# Designing a nanobody against a bacterial peptidase C39 domain-containing protein

The target is a bacterial peptidase C39 domain-containing protein.

Target sequence: MLAGVPFHPQEDHQCGPASLATVLNYLGDPVTPEDIAGAIFRPGLRGTVSLDLALYPRGRGFSTRFFRGSPADVAAAVDAGTPLLVMIDYGFSGVHLFHYMVVTGYDGEGVRVNSGRQREQRISWARFLSDWSGADNWALLVERKPGRTPSQEKGQTPGQKQDQGSR

Starting nanobody, numbered sequentially along its chain: EVQLVESGGRLVRTGGSLRLSCAASGSISSIATYGWFRQAPGKEREVVALIPRFVGLSWHADFVKGRFTISRDNAKNTVYLQMNSLKPEDTAVYYCAARDRDTGEIYWGQGTQVTVSS

Modelled complex:
């Protein structure tokens, strides 16, 4: 069970950006869901593409990998102190309704997630794995790069660069 | 333990409009998704539209896209189906459905008859 995971209530079209902001904020980057949505939201899809979520943190000093996850991967991420971003399928009757959420904890009975307007909601393993399988168990792990803080290099601010003496 | 009560079905002319309503009550805290389905005489029940209860985009079947719109009002625990440009082939009993997130069970309303005349 991770402590101190931020909660970003989601608007209908921002579940990806809100979930990613939660993970990045936990790792020390104060980026907002609105900043992320502004960078990667696709109006024609009225949402975000999973690859864009996986790539966005790399430009902010994080490493990422996305993969087909397992219960062991949930446990490994949470035990290592990292929330896990997942995509699930809320659809039924042969229809897919994909949704992003953040796994913040687990135990023998299930997982705890930040999803939509629900913070630390309990979901049984059976339900979670069923919904996750509808989205091919898609998971995103975000980690700080070794030997770096998530902030900018010293002497620089975001969006501003100083010329070095080698002009 | 979830009750769904549809209303608004009636006889309308081809090209007309209707709005169906579905009031949800009971133990709805575990409901993740609402839907509208329909069943014409002699046919299998088919999905018309789905909407997540809280956040996310709705889905509409191709045969109603551009004509029907699912929506929700969570303050009233109510799901709607706005039906425009109705055709005789839209004649069916329309059912509200809700999917329990924890069990996967689907709850159904009693149905409301929509009849579209030539």

All structures and binding changes described here come from computation, and none has been checked by measurement.

## 1. V55R and R99F

The binder's Val55, in CDR2, rests against target Gln10, His99 and Gly116. Its Arg99, in CDR3, touches target Phe92 and forms a salt bridge with Asp131, close to the like-charged Arg127. What happens with V55R and R99F together?

Prediction: The pair is predicted to impair binding, and the mutant cannot be placed reliably on the target. Crowding at position 55 or the loss of positive charge at 99 could be responsible. The starting design remains the incumbent, the best so far.

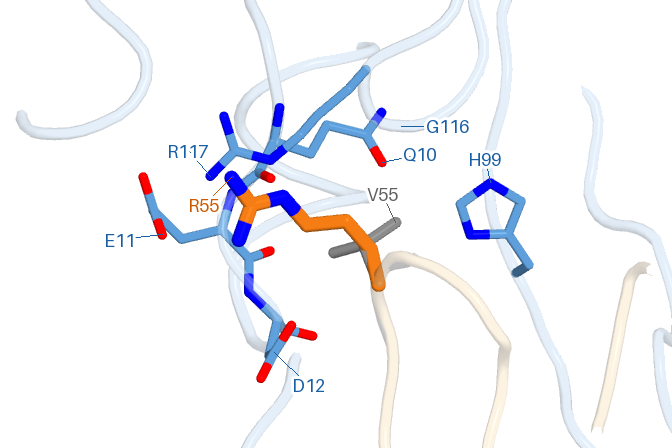
V55R overlaid on the earlier pose near target Gln10, His99 and Gly116, with the old side chain gray, the new one orange and target residues blue. These views use one predicted model apiece and draw its polar contacts as dashes; some don't hold up in repeat predictions, and the text doesn't count them.

## 2. D100W

Asp100, in the binder's CDR3, only grazes target Arg127. How does D100W, which trades the acid for a large aromatic group, affect the interaction?

Prediction: The modelled interaction gets weaker. Trp100 finds no lasting partner on the target, so its hydrophobic surface probably goes unused. The aspartate may also help shape the loop, though the contacts do not establish this.

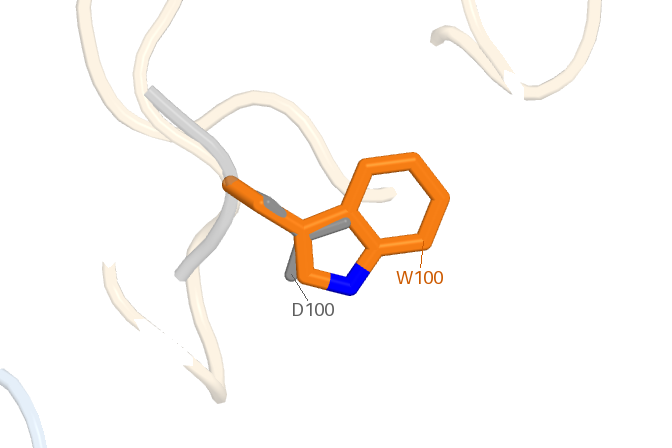
D100W with the old binder overlaid on the new pose and no target residue near enough to draw.

## 3. R99E and D102N

Binder Arg99 lies against target Phe92 and pairs with Asp131, while its CDR3 neighbor Asp102 brushes target Arg127. What follows when R99E reverses one charge and D102N removes the other?

Prediction: This mutant is expected to be a weaker binder, and its position on the target is uncertain. Glu99 might be repelled by target Asp131, but its effect cannot be separated from that of D102N.

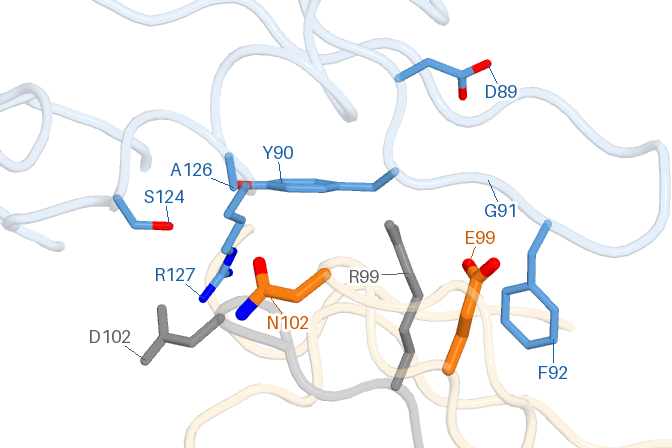
R99E and D102N beside target residues including Phe92, Ser124 and Arg127.

## 4. L50V

Leu50, in the binder's CDR2, nestles among Phe92, Val95 and Leu97 of a target loop. L50V keeps the side chain hydrophobic but shortens it. Does one carbon matter?

Prediction: The substitution is computed to be unfavorable, and no dependable binding geometry emerges. Valine branches closer to the backbone and probably cannot reach across this nonpolar patch as leucine does.

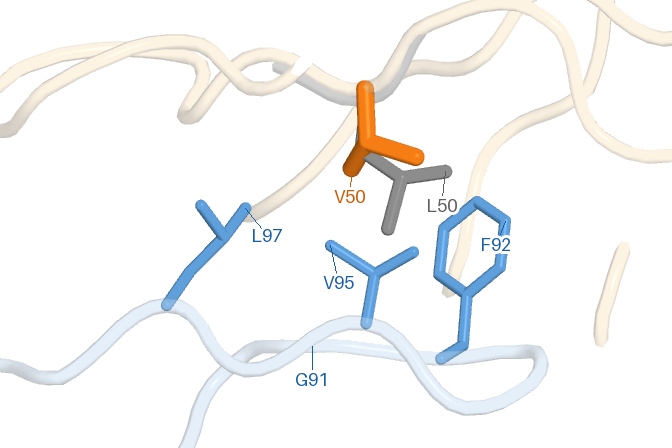
L50V with target Gly91, Phe92, Val95 and Leu97.

## 5. V55L and D100G

V55L lengthens the CDR2 side chain that meets target Gln10, His99 and Gly116. D100G removes a CDR3 side chain at the edge of target Arg127. How does the combination fare?

Prediction: It is predicted to diminish binding, leaving no trustworthy model of the new contacts. Leucine may fit poorly in valine's space, or glycine may make CDR3 too flexible. The starting design is still the incumbent.

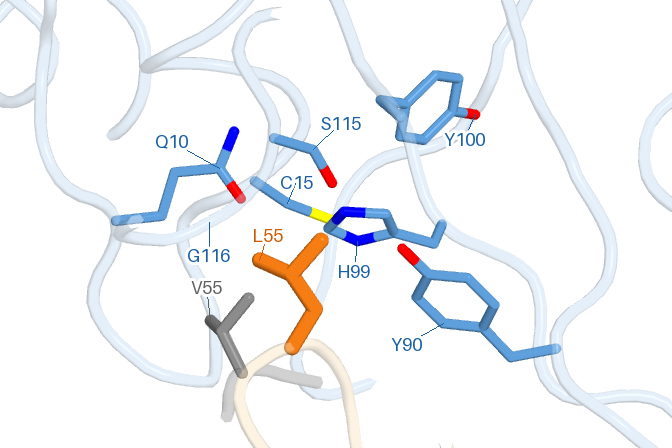
V55L overlaid on the earlier pose near target Gln10, Tyr90, His99 and Gly116.

## 6. R101S

Binder Arg101, in CDR3, lies against target Ile123 and Arg127, and its backbone hydrogen-bonds to the latter. What does the small, neutral side chain of R101S do here?

Prediction: R101S is predicted to improve binding. The Ser101 backbone hydrogen-bonds to target Ser130, and binder Thr33 gains contact with target Tyr90. Removing a bulky positive group beside Arg127 plausibly lets CDR3 settle against the target helix. This mutant becomes the incumbent.

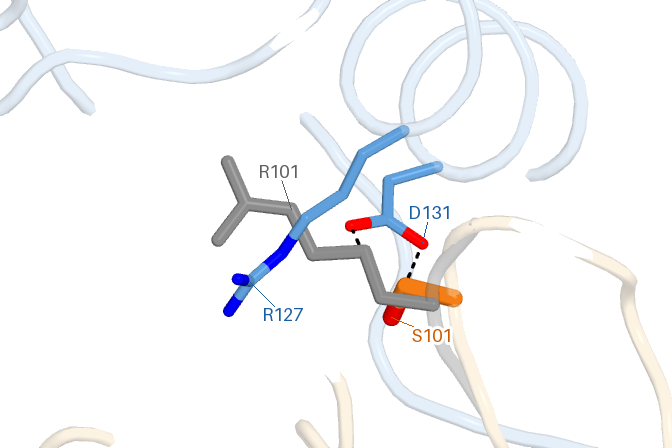
R101S near target Arg127 and Asp131, with the old binder overlaid on the new pose.

## 7. V55G and S101Y

In the incumbent, Val55 touches target His99 and Gly116, and the Ser101 backbone bonds to target Ser130. What if V55G strips a side chain from CDR2 while S101Y adds a ring to CDR3?

Prediction: The modelled interaction weakens. The binder shifts, Gly55 has no persistent contact, and Tyr101 meets target Tyr90, Gln118 and Gln121. Binder Phe54 reaches target Glu11 and Arg117, but binder Thr33 and Pro52 no longer lean on Tyr90. The new contacts apparently do not repay those surrendered.

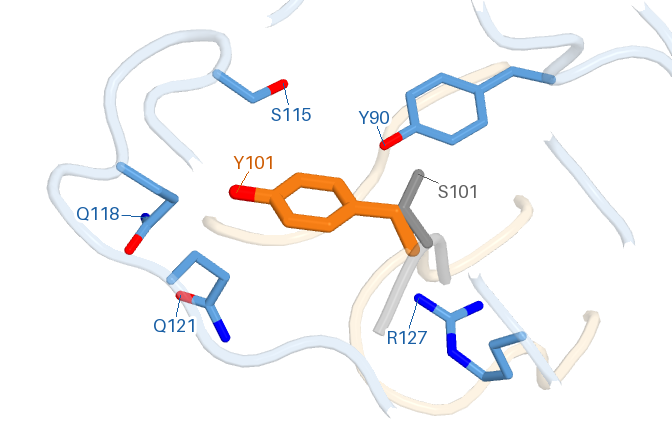
S101Y near target Tyr90, Gln118 and Gln121, with the old binder overlaid on the new pose.

## 8. A32L and G56I

Binder Ala32, in CDR1, skims target Tyr90, and Gly56, in CDR2, just reaches target Asp12. What comes of adding hydrophobic bulk through A32L and G56I?

Prediction: Computed binding is essentially unchanged, so the incumbent stays. Leu32 contacts target Tyr90 and Arg127, and Ile56 meets target Arg117. Other contacts disappear, including that between binder Leu50 and target Leu97, so gains and losses may cancel.

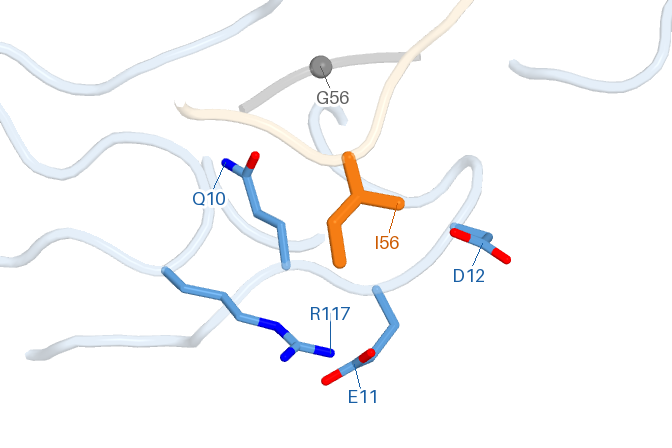
G56I near target Glu11, Asp12 and Arg117, with the old binder overlaid on the new pose.

## 9. I51T and W59L

In CDR2, Ile51 makes marginal contact with target Leu97, while Trp59 covers both that residue and target Val95. How does the binder respond to I51T with W59L?

Prediction: The pair is computed to be unfavorable. Leu59 reaches only Leu97, Thr51 has no stable target partner, and binder Val55 loses target His99. Thinner coverage of the hydrophobic loop is a likely cause, although the polar threonine could also unsettle CDR2.

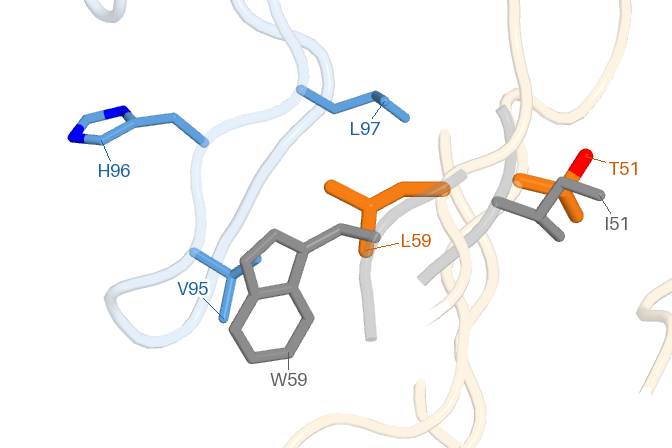
W59L and I51T beside target Val95, His96 and Leu97.

## 10. S29W and I106Y

The backbone of Ser29, in CDR1, hydrogen-bonds to target Arg127, and Ile106, in CDR3, presses against target Phe92. What is the effect of two aromatic substitutions, S29W and I106Y?

Prediction: The mutant is expected to be a far weaker binder, with no reliable placement on the target. Tyrosine may crowd Phe92, or tryptophan may displace CDR1, but neither is tested alone.

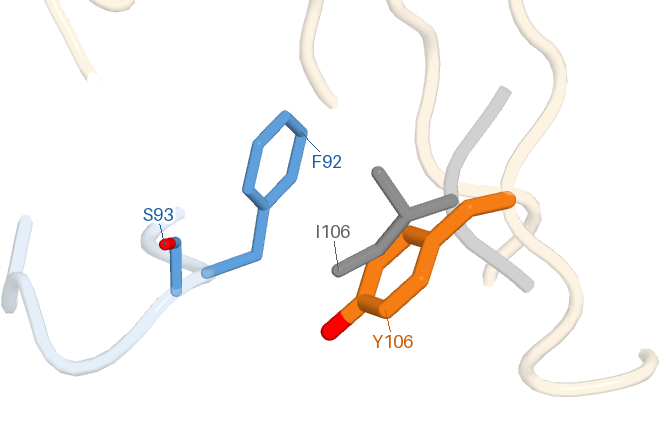
I106Y beside target Phe92 and Ser93.

## 11. T33L and L57H

Thr33, in CDR1, hydrogen-bonds to the backbone of target Tyr90 and touches both Tyr90 and Phe92. Leu57, in CDR2, lies against target Asp12, His13 and Arg46. Where do T33L and L57H lead?

Prediction: They are predicted to impair binding severely, and the bound arrangement becomes uncertain. Leucine lacks threonine's hydroxyl, so a lost hydrogen bond at position 33 is one plausible cause. The histidine may also contribute.

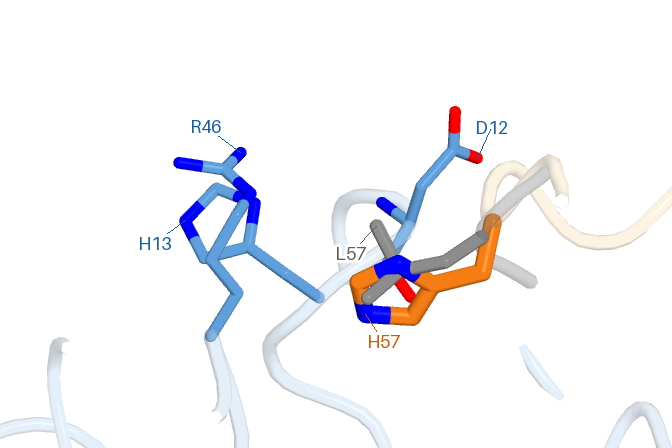
L57H overlaid on the earlier pose near target Asp12, His13 and Arg46.

## 12. G56R and L57N

Binder Gly56 sits at the fringe of target Asp12, while binder Leu57 contacts Asp12, His13 and Arg46. What happens when G56R and L57N make this stretch of CDR2 more polar?

Prediction: The modelled interaction gets stronger. Asn57 hydrogen-bonds to the backbone of Phe98 in a target strand, and Arg56 lightly brushes target Glu11. The new bond, or a positive charge near the acidic loop, could explain the gain. Both substitutions join R101S in the incumbent.

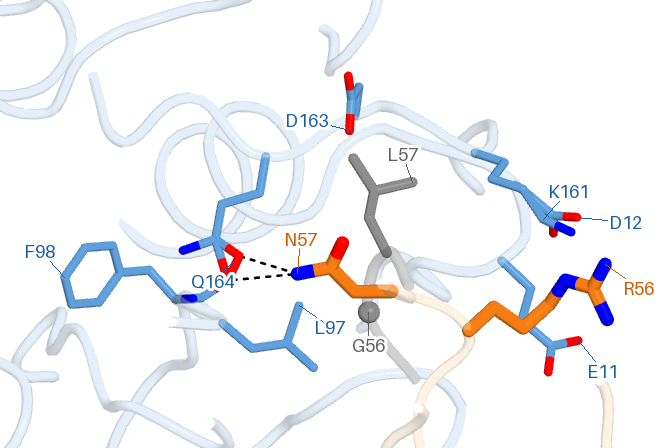
L57N and G56R with target residues including Glu11, Asp12, Leu97 and Phe98.

## 13. G35M

Gly35, in the binder's CDR1, has only slight contact with target Phe92. What does G35M do by placing a flexible, nonpolar side chain there?

Prediction: It is predicted to diminish binding sharply. Met35 reaches target Phe92 and Val95, but binder Leu50 loses its contact with Phe92. Glycine probably leaves room for the target's ring to seat properly. Even a new salt bridge from binder Arg56 to target Glu11 does not appear to compensate.

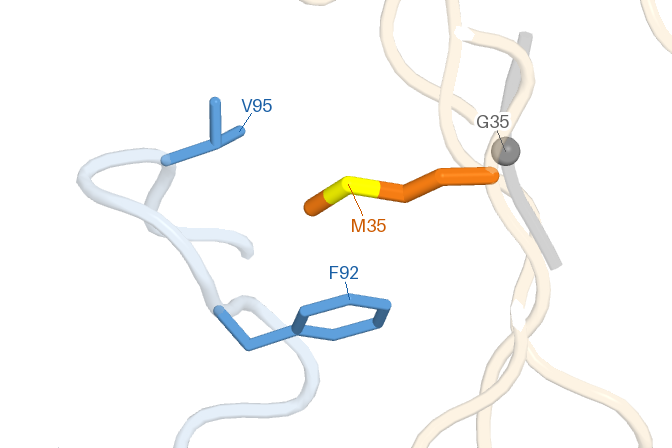
G35M beside target Phe92 and Val95.

## 14. T33S and I106F

Binder Thr33 and Ile106 both touch target Phe92, and Thr33 also bonds to the target's Tyr90 backbone. T33S removes a methyl group, and I106F introduces a ring. How do they fare together?

Prediction: The pair is computed to be strongly unfavorable. Ser33 keeps the hydrogen bond but rests against Tyr90 instead of Phe92. Phe106 still meets Phe92, while the binder's framework Val47 loses target Val95. Either substitution may distort the fit around the hydrophobic loop.

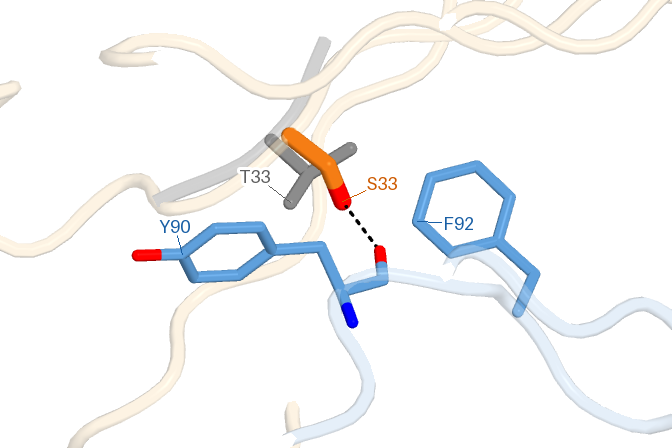
T33S beside target Tyr90 and Phe92.

## 15. R56Y and R99K

Binder Arg56 grazes target Glu11, and binder Arg99 contacts target Phe92 while pairing with Asp131. What results from combining R56Y with the charge-preserving R99K?

Prediction: Expected binding stays about level, and the incumbent is kept. Tyr56 lies along target Arg117 and hydrogen-bonds to it, while Lys99 retains Phe92 but loses the salt bridge. The effects may offset each other, or both may be small.

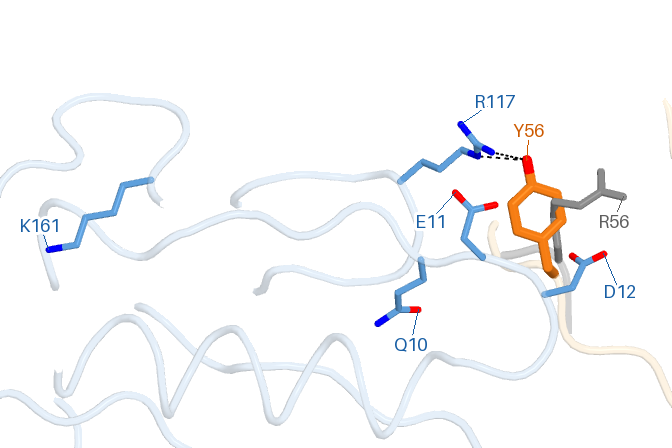
R56Y near target Gln10, Glu11, Asp12 and Arg117.

## 16. N57L and D102E

Binder Asn57 bonds to the backbone of target Phe98, and binder Asp102 scarcely reaches target Ser124 and Arg127. What if N57L restores leucine in CDR2 while D102E lengthens the CDR3 acid?

Prediction: Together they are predicted to boost binding, and both enter the incumbent. Leu57 now rests on target Leu97 and His99. Glu102 hydrogen-bonds to target Ser124 and lies against Arg127, suggesting that its extra reach is useful. Neither substitution can take sole credit, but the bond to Phe98 seems dispensable in this setting.

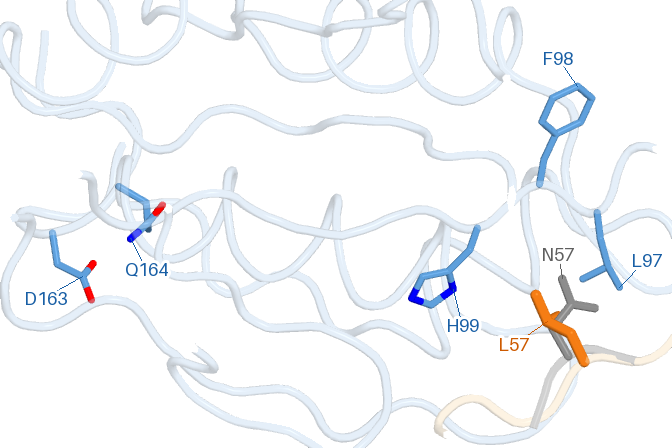
N57L with target residues including Leu97, Phe98 and His99.

## 17. T33I

Binder Thr33 touches target Phe92 and hydrogen-bonds to the Tyr90 backbone. T33I keeps the branched shape but makes the side chain wholly nonpolar. Which way does the interaction move?

Prediction: The modelled interaction gets weaker. Ile33 contacts both aromatic residues but loses the hydrogen bond, and binder Val47 parts from target Val95. Because this substitution comes alone, it suggests that threonine's hydroxyl and compact size are worth more here than added hydrophobic surface.

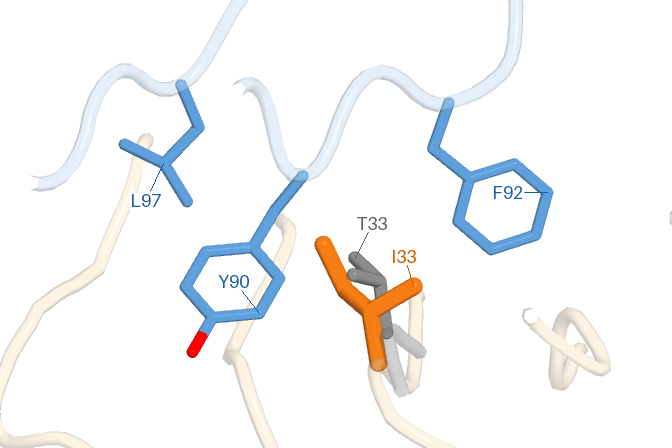
T33I beside target Tyr90, Phe92 and Leu97.

## 18. R99V and S101Q

Binder Arg99 touches target Phe92, hydrogen-bonds to Ser130 and pairs with Asp131. Binder Ser101 bonds to target Arg127 and, through its own backbone, to Ser130. What do R99V and S101Q do to this CDR3 network?

Prediction: The mutant is expected to be a much weaker binder. Val99 keeps only the Phe92 contact. Gln101 retains the backbone bond and touches Asp131 but lets go of Arg127. The loss of polar links to the target helix probably accounts for the decline.

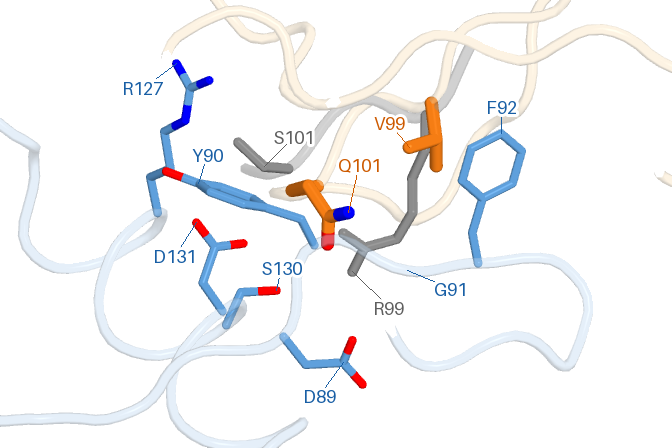
S101Q and R99V near target Phe92, Arg127, Ser130 and Asp131.

## The final design and what the target wants

The best design overall is mutant 16, which carries G56R, R101S and D102E, with position 57 back at its original leucine. It is predicted to bind far better than the start, and its interface is modelled with confidence.

Final sequence: EVQLVESGGRLVRTGGSLRLSCAASGSISSIATYGWFRQAPGKEREVVALIPRFVRLSWHADFVKGRFTISRDNAKNTVYLQMNSLKPEDTAVYYCAARDSETGEIYWGQGTQVTVSS

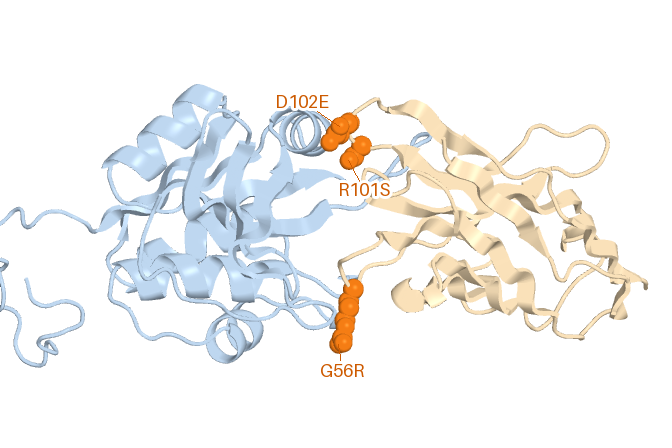
The final complex, with the target pale blue, the binder pale orange and the side chains changed by G56R, R101S and D102E as orange spheres.

The predictions favor a close hydrophobic fit around the target loop bearing Phe92, Val95 and Leu97. The binder supplies it through framework Phe37 and Val47, together with Leu50, Pro52, Leu57, Trp59, Ala97 and Ile106. Leucine is preferred to valine at 50, glycine appears to leave necessary room at 35, and threonine at 33 combines contact with target Phe92 and a bond to the Tyr90 backbone.

Along the target helix, the predictions favor polar CDR3 residues: a positive side chain at 99 near target Asp131, a small serine at 101 beside target Arg127, and glutamate at 102 reaching the nearby target Ser124. In CDR2, they favor keeping Val55 against target His99, while positions 56 and 57 accept more variety. Several of these preferences rest on paired substitutions and are therefore less certain.

The models argue against filling position 35, shortening Leu50, making position 33 nonpolar, or placing tryptophan at 100 or arginine at 101. Paired substitutions also caution against aromatic rings at 106, a smaller residue at 59 and loss of the positive charge at 99.